# Side-chain edits in a minibinder against a thiol:disulfide interchange protein

A tyrosine stands out at this site, lying between the cysteines of a Cys-Pro-Tyr-Cys motif. The target is a thiol:disulfide interchange protein from *Robbsia andropogonis*, or possibly one domain of it, and the design is an 86-residue minibinder. Binding has not been measured, and every structure and outcome here is a computed prediction.

Target sequence: MSIAPPTVAHMQEALRRNLGQSLTVSSVSTTPLSGLYEVDVDKQIIYTDSAANYLLVGQMIEARTHKNLTVARLEKENHIDFDAFPLGNAIKTIHGQGRRKIAIFADPYCPYCKKLEQTLQGLDDVTIYTFLVPILAPDSKPMSEAIWCSRDSNAAWNAWMLLGKKPSSASACSDLPVEANLALAKRLRITGTPTIVYGNGAQQVGALSLSALNEGLNAK

Starting binder: DDLEREVEVLVGDVLLRLKVIIDLSLLSEDGDSDELVEIEVQQQNNQFDFLVKAKARRVGKDQFLVEFEVEFMGREYDFAVFVRRN

Computed backbone of the complex, before any changes:
């Protein structure tokens, strides 16, 4: 049974005193090394003694398993509530029974978003929610709006991303989601596209492989 | 003539902090361009072992797209980020 870690308040004061600046401590946890504590400071992980006299900046890896304990902690802390997403602002694509859920934050002119869209074609039993976040190019916003306002936004999105075919009809529509999607991306600290959020709340940037996508979709 | 900007992105649930240094003299002087130019990237938080390569192109007068290829823990993360001069 390990000794309880210092409190968040204690560690925050110790760091403030020793570093001479205000810091936000979110958590303090024990580690497998007695007397060394894992501290979440300003969304970063550091390791300290109980009085914060020494700071270790780096990763803790369990040698036998090769498990990166620092990364595992960050994965736990960065999970988000997928069920709270405004799914009505996303383009919805269903493969098979659609039981697994994934959200994609994408820009229509992002080459890696196009690469990911090709990979997504290989997924089965998934519901894909694509949030258009026009951040990369001047034409990103008008293209996103044209796709969203199409009679079949899913078909328009796929035709553009997979085949380079522009939307053929320009219907005026209200309640464009772009500003809401940009605000959501900011809250989630999404700065690059594509960014993936799984139904369990795990968040990863980049055009992932099919095997990585299935791994994320199956994780609990 | 260099443009320096800080970029933060979550890569595999780890916050990656980068300073990008874009030599504007190597980019097209006007408007949108398809030419990608390799740029210097300095990782600001080195507690994690990322391998980072970046290329940039102009997408507007003061707007640049930076393409990142990142390797972390044996996995590739390819993504794009927007950078603005103003």

At the start, binder strand 6 makes backbone hydrogen bonds with target Thr193 and Ala207, while strands 1, 4 and 5 add further contacts. Each variant is compared with the parent, meaning the best design so far.

## E8P+V14M

Binder Glu8, in strand 1, hydrogen-bonds through its backbone to target Thr191, and Val14, in strand 2, grazes target Val71. If both edits were made, binding would probably be severely compromised. The variant has no reliable pose and is dropped. Proline lacks an amide hydrogen and may distort the strand, though its effect cannot be separated from that of V14M.

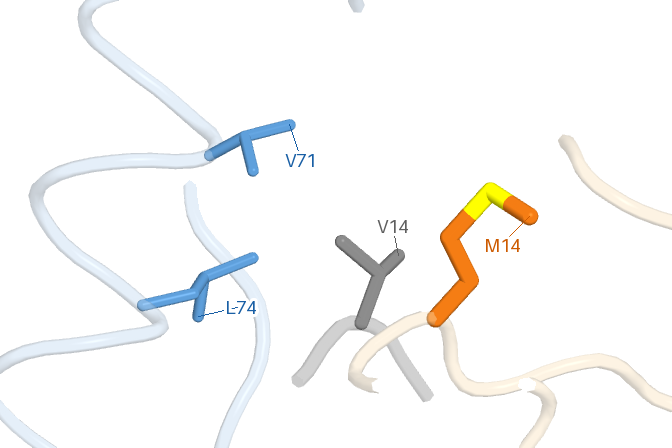
V14M overlaid on the parent's pose, with the old side chain gray, the new one orange, and target Val71 and Leu74 blue. The close-ups each come from a single predicted structure, whose polar contacts are dashed; the text goes by what most predictions agree on, which may be fewer bonds.

## R75I

Arg75, in binder strand 6, forms a salt bridge with target Glu215. Compared with the parent, R75I produces looser predicted binding, so arginine stays. The binder's placement becomes uncertain, plausibly because isoleucine offers the glutamate no positive charge.

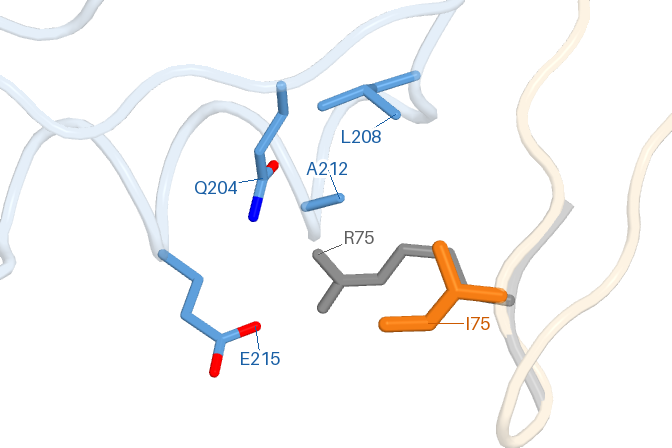
R75I laid onto the parent's pose, near target Ala212 and Glu215.

## V11Y

Binder Val11, in strand 1, lightly touches target Val205. If V11Y is applied, binding is expected to go down sharply, and the parent stands. No dependable complex emerges. A tyrosine ring may be too large for the space that valine occupies.

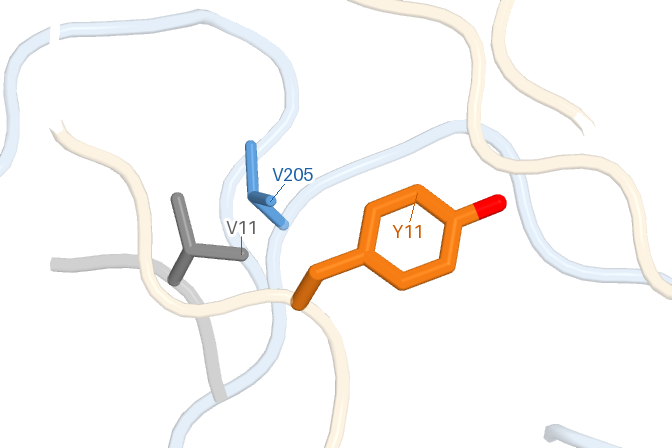
V11Y beside target Val205.

## R75F+V81L

Both positions are in binder strand 6, where Arg75 pairs with target Glu215 and Val81 brushes target Leu136, Thr191 and Gly192. What this variant does to modelled binding is reduce it greatly. It finds no convincing pose and is set aside. The missing charge is a likely contributor, but the longer leucine could also matter.

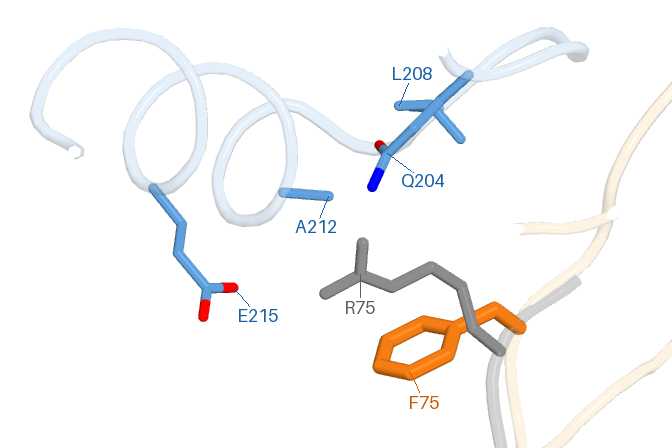
R75F superimposed on the parent's pose, with target Leu208, Ala212 and Glu215.

## D13N+E69D

Binder loop residue Asp13 has no steady target contact, while Glu69, in strand 5, hydrogen-bonds to target Tyr112. With these edits, binding would probably be much weaker, so neither is kept. The new contacts are unresolved. Aspartate is one methylene shorter than glutamate and may fall short of the tyrosine, although E69D is not tested alone.

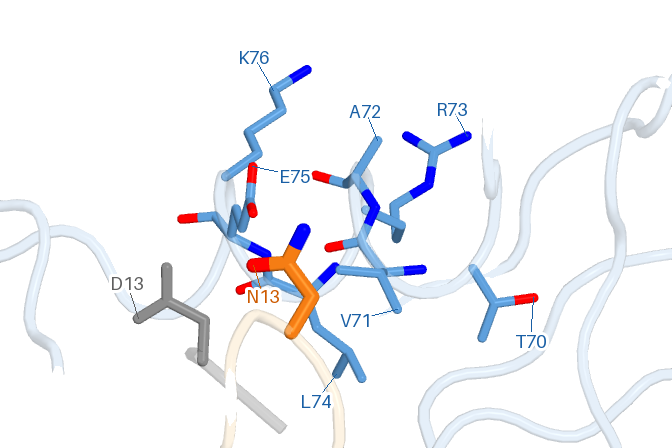
D13N laid onto the parent's pose, near target Val71, Leu74 and Glu75.

## F48M+A80K

Phe48, in a binder loop, skims target Gln59. Ala80, in strand 6, rests on target Leu136 and shares a backbone hydrogen bond with target Thr193. The pair produces far looser predicted binding than the parent, which stays. No trustworthy pose results. A long, charged lysine may fit poorly where the two backbones come so close, but F48M could share the blame.

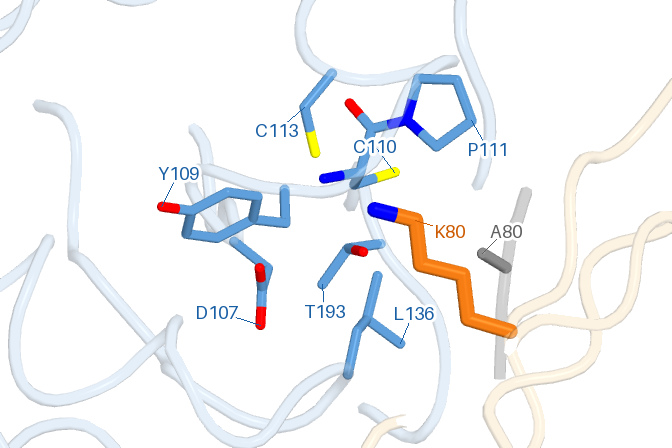
A80K overlaid on the parent's pose, among target Cys110, Pro111, Leu136 and Thr193.

## D13H+F48L

These edits fall in binder loops, at Asp13, which lacks a stable partner, and Phe48, which just reaches target Gln59. If they are applied, binding is predicted to fall steeply. The variant cannot be placed with confidence and is dropped. The parent's sparse contacts here do not explain the loss.

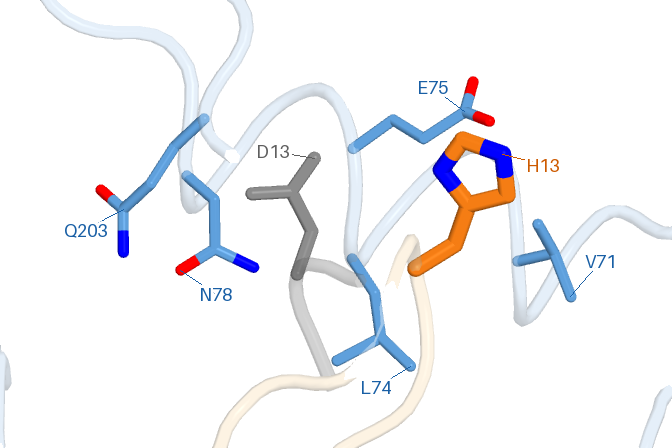
D13H near target Leu74, Glu75 and Asn78.

## F48L+F82W

Binder Phe48 has only its glancing contact with target Gln59, while Phe82, in strand 6, lies against target Ile135. The computed effect of the pair is to reduce binding, so the parent remains. The bound arrangement is unclear. Tryptophan may be too bulky beside the target's isoleucine, but an effect of F48L is also possible.

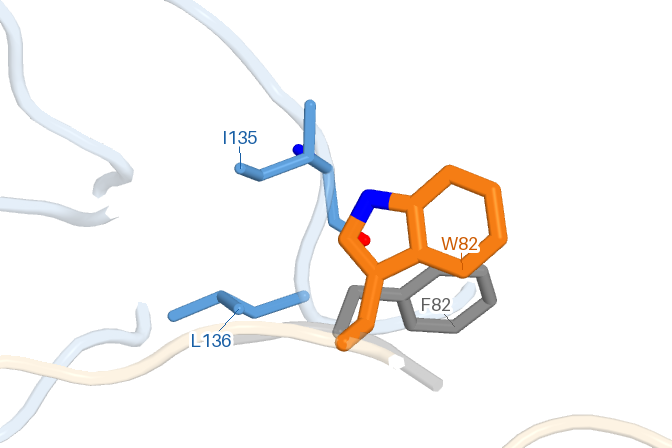
F82W beside target Ile135 and Leu136.

## R17A+Q47K

Arg17, in binder strand 2, grazes target Gln44, and loop residue Gln47 grazes target Gln59. If both were replaced in this way, binding would probably be compromised, and neither edit carries forward. There is no reliable pose to inspect, and such faint original contacts give no clear explanation.

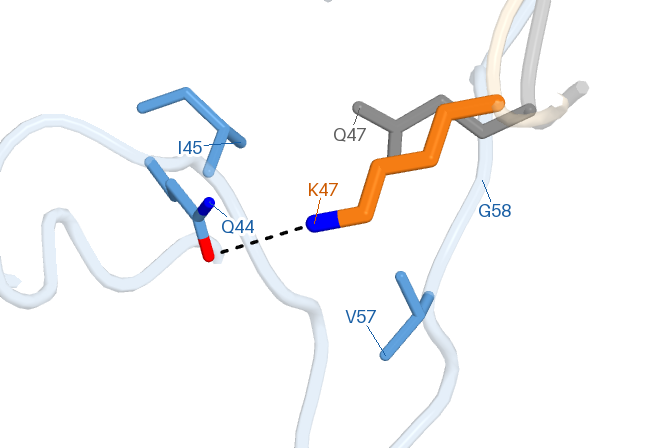
Q47K near target Gln44, Ile45, Val57 and Gly58.

## D78F

Asp78, in binder strand 6, sits against target Tyr112, forms a salt bridge with target Lys115 and pairs its backbone with that of target Ala207. Compared with the parent, D78F produces much tighter predicted binding and becomes the new parent.

Phe78 keeps the tyrosine contact and the backbone bond but gives up the salt bridge. Elsewhere, binder Gln47 gains hydrogen bonds to the backbone of target Ile45 and Gly58, binder Gln63 meets target Pro138, and binder Tyr77 leaves target Leu208. Aspartate is a poor strand former and costly to shield from water, so removing it may steady the pairing with the target.

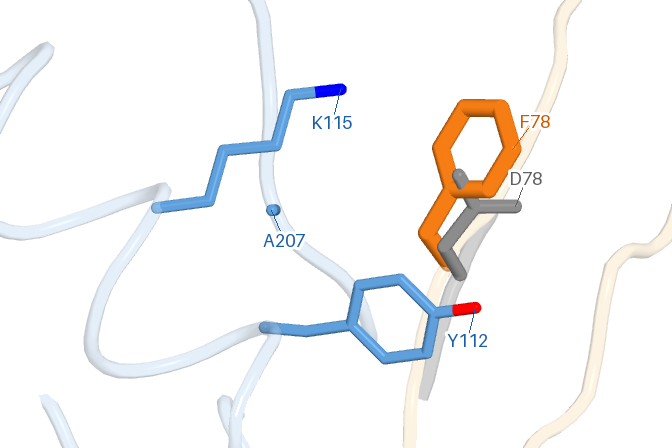
D78F with target Tyr112, Lys115 and Ala207.

## F78Q

Binder Phe78 lies against target Tyr112 and holds the backbone bond to target Ala207. If F78Q is applied, binding is expected to stay about flat, so phenylalanine is retained. Gln78 preserves both contacts and hydrogen-bonds to target Lys115, while binder Arg17 gains a bond to the backbone of target Asp42. This suggests that the gain from D78F owes more to losing aspartate than to adding a ring.

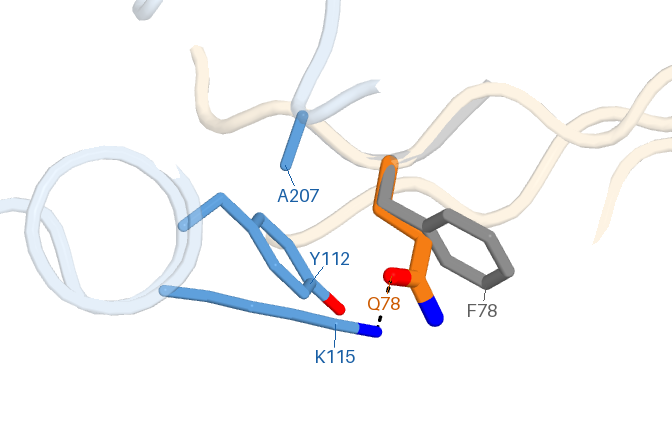
F78Q with target Tyr112, Lys115 and Ala207.

## D13G+L65T

In this parent, binder Asp13 presses against target Glu75, a like charge, and its backbone hydrogen-bonds to target Asn78. Leu65, in strand 5, contacts target Leu136. What the pair does to predicted binding is improve it, and both edits carry forward.

Gly13 keeps the Asn78 bond, and Thr65 hydrogen-bonds to the backbone of target Leu136. Binder Leu10 gains contact with target Gln203 and a backbone bond with target Val205, and binder Val14 settles on target Val71. Packing is lost between binder Val11 and target Val205, and between binder Gln47 and target Val57 and Gly58. Relief of charge repulsion and the threonine's hydrogen bond are both plausible causes, and neither is isolated.

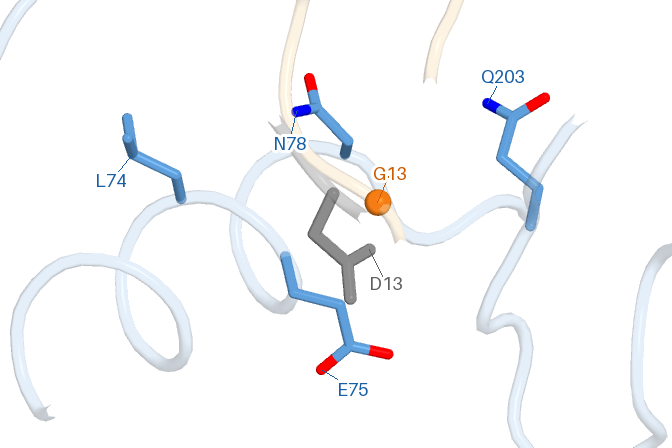
D13G near target Leu74, Glu75, Asn78 and Gln203.

## K61A

Lys61 sits in a binder loop with no lasting target contact. If K61A were made, binding would probably be essentially untouched, so the parent stays. Alanine makes no steady contact either, which likely explains the tolerance.

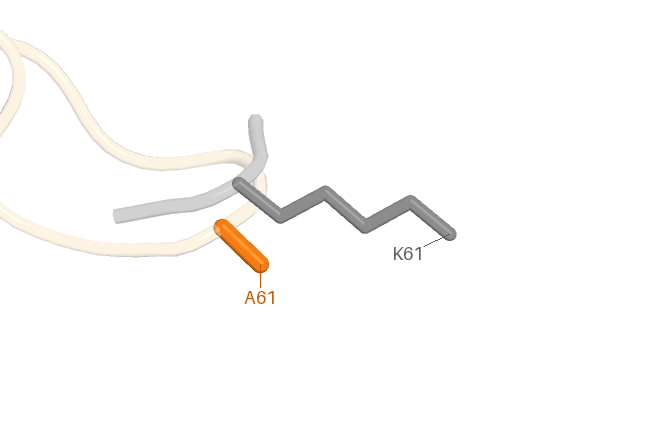
K61A, with no target residue close enough to draw.

## R75F

Binder Arg75 now leans on target Ala212 as well as pairing with target Glu215. On its own, R75F produces far looser modelled binding than the parent and is rejected. No credible pose remains. Since isoleucine and phenylalanine both lose here, hydrophobic bulk appears unable to replace the salt bridge.

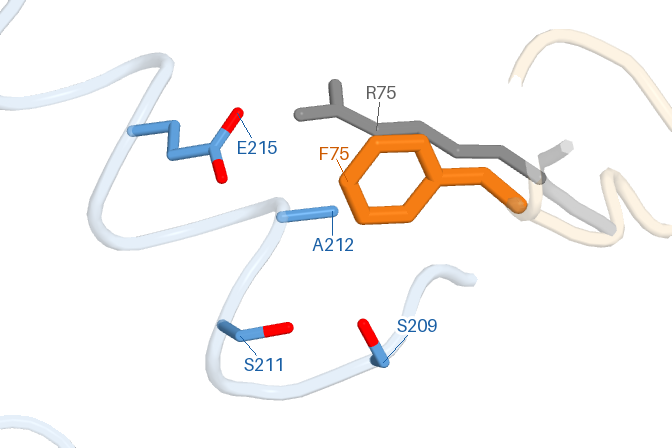
R75F laid onto the parent's pose, near target Ser211, Ala212 and Glu215.

## E67F+F82P

Glu67, in binder strand 5, both touches and hydrogen-bonds to target Tyr112. Phe82, in strand 6, covers target Ile135 and Leu136. If the pair is applied, binding is predicted to go up, and this variant becomes the parent.

Phe67 loses the hydrogen bond but spans target Pro111 and Tyr112, while Pro82 keeps both hydrophobic contacts. Binder Val59, Gln63 and Thr65 gain packing against target Ala137, Pro138 and Leu136, respectively. Binder Leu10 loses its backbone bond to target Val205, and binder Arg75 and Phe79 lose contact with target Ala212 and Gly206. A phenyl ring may suit the adjacent proline and tyrosine rings better than a carboxylate does, though the credit belongs to the pair.

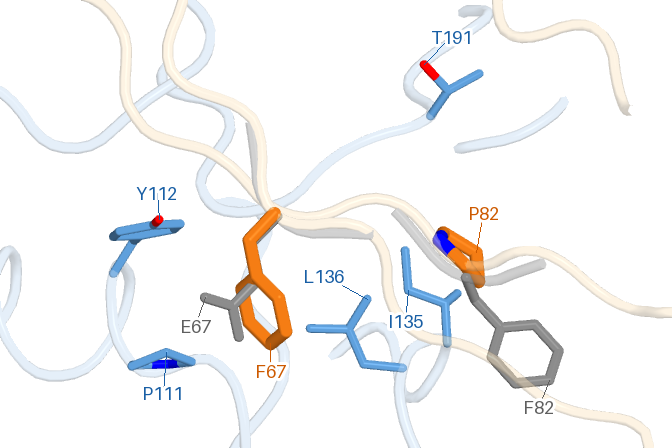
E67F and F82P with target Pro111, Tyr112, Ile135 and Leu136.

## F48A+F67W

Binder Phe48 now nestles among target Gln59, Thr70, Val71 and Leu74, and Phe67 covers target Pro111 and Tyr112. This variant does essentially nothing to computed binding and is not kept.

Trp67 holds the same partners, whereas Ala48 only brushes target Gln59. Binder Leu15 and Gln47 gain packing on target Gln44 and Ile45, respectively, and binder Asn45 hydrogen-bonds to target Gln44. Either the Phe48 ring contributes little in this parent, or the other changes offset its loss.

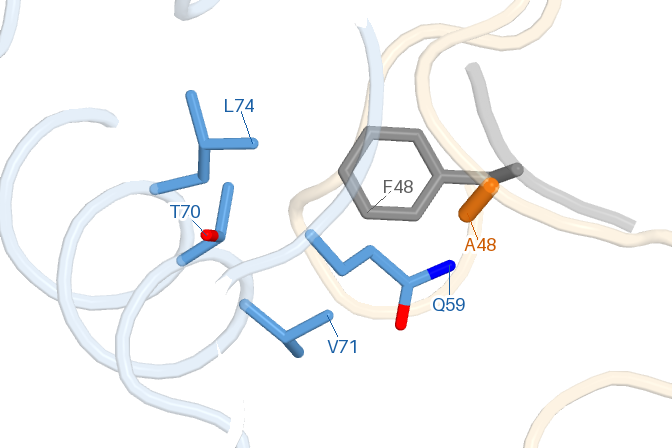
F48A among target Gln59, Thr70, Val71 and Leu74.

## V59Y+Y77I

Val59, in binder strand 4, rests on target Ala137 and Pro138, and Tyr77, in strand 6, just reaches target Val205. With both edits, binding would probably be about the same, so the parent holds.

Tyr59 keeps valine's partners, Ile77 sits more firmly on target Val205, and binder Ala80 meets target Tyr112. However, binder Leu10 loses its packing with target Asn78 and Gln203, as does binder Val14 with target Val71. The gains and losses may cancel.

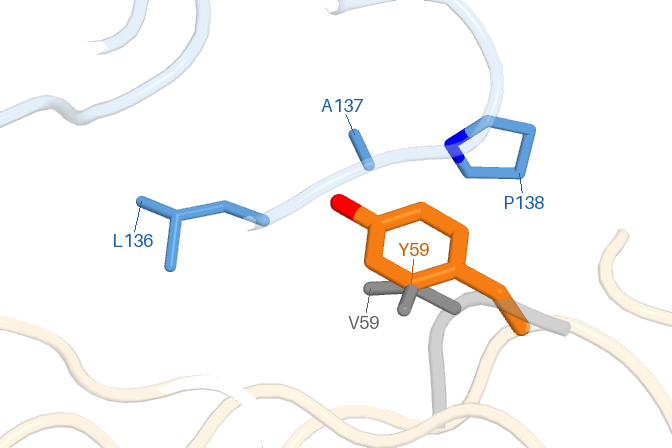
V59Y beside target Leu136, Ala137 and Pro138.

## N45D

Binder loop residue Asn45 makes marginal contact with target Gln44. Compared with the parent, N45D produces roughly equivalent predicted binding and is not adopted. Asp45 is just as peripheral, so its charge probably stays in water.

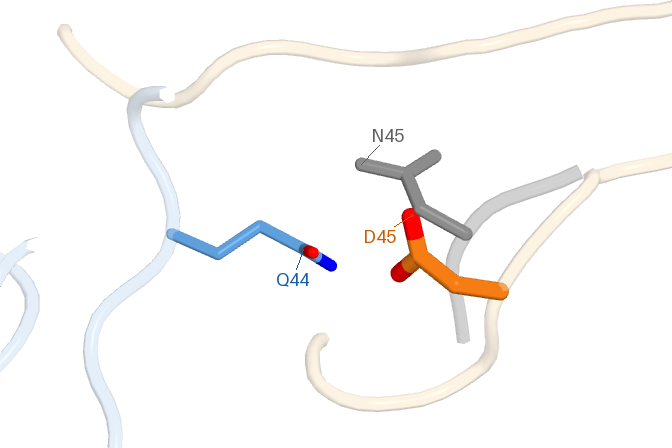
N45D near target Gln44.

## The final design and what the target favors

The best design carries D13G+L65T+E67F+D78F+F82P. It has a confidently modelled interface and is predicted to bind far better than the start.

Final binder: DDLEREVEVLVGGVLLRLKVIIDLSLLSEDGDSDELVEIEVQQQNNQFDFLVKAKARRVGKDQFTVFFEVEFMGREYFFAVPVRRN

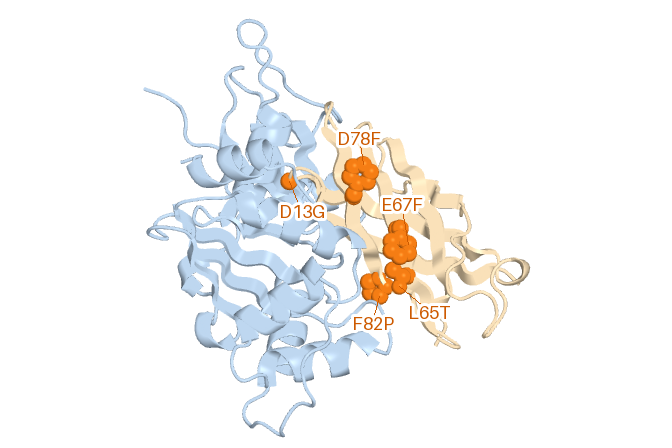
The final complex, with the target pale blue, the binder pale orange and side chains that differ from the start as orange spheres.

The predictions favor an interface built around binder strand 6, with positions 78 and 80 bonded through their backbones to target Ala207 and Thr193. Position 78 does better with uncharged phenylalanine or glutamine than with aspartate, and position 80 remains a small alanine. Position 75 favors arginine opposite target Glu215.

Around that strand, the favored binder has an aromatic ring at 67 over target Pro111 and Tyr112, proline at 82 against target Ile135 and Leu136, threonine at 65 bonded to the backbone of target Leu136, and glycine at 13 near target Glu75. These preferences come from paired edits, so each is less certain. Binder positions 45 and 61 tolerate the substitutions tried, as do 59 and 77 together.

The predictions argue most clearly against aspartate at binder position 78, hydrophobic replacements for Arg75, and tyrosine at 11. Proline at 8, a shortened acid at 69 and lysine at 80 also look risky, though each appears only alongside another edit.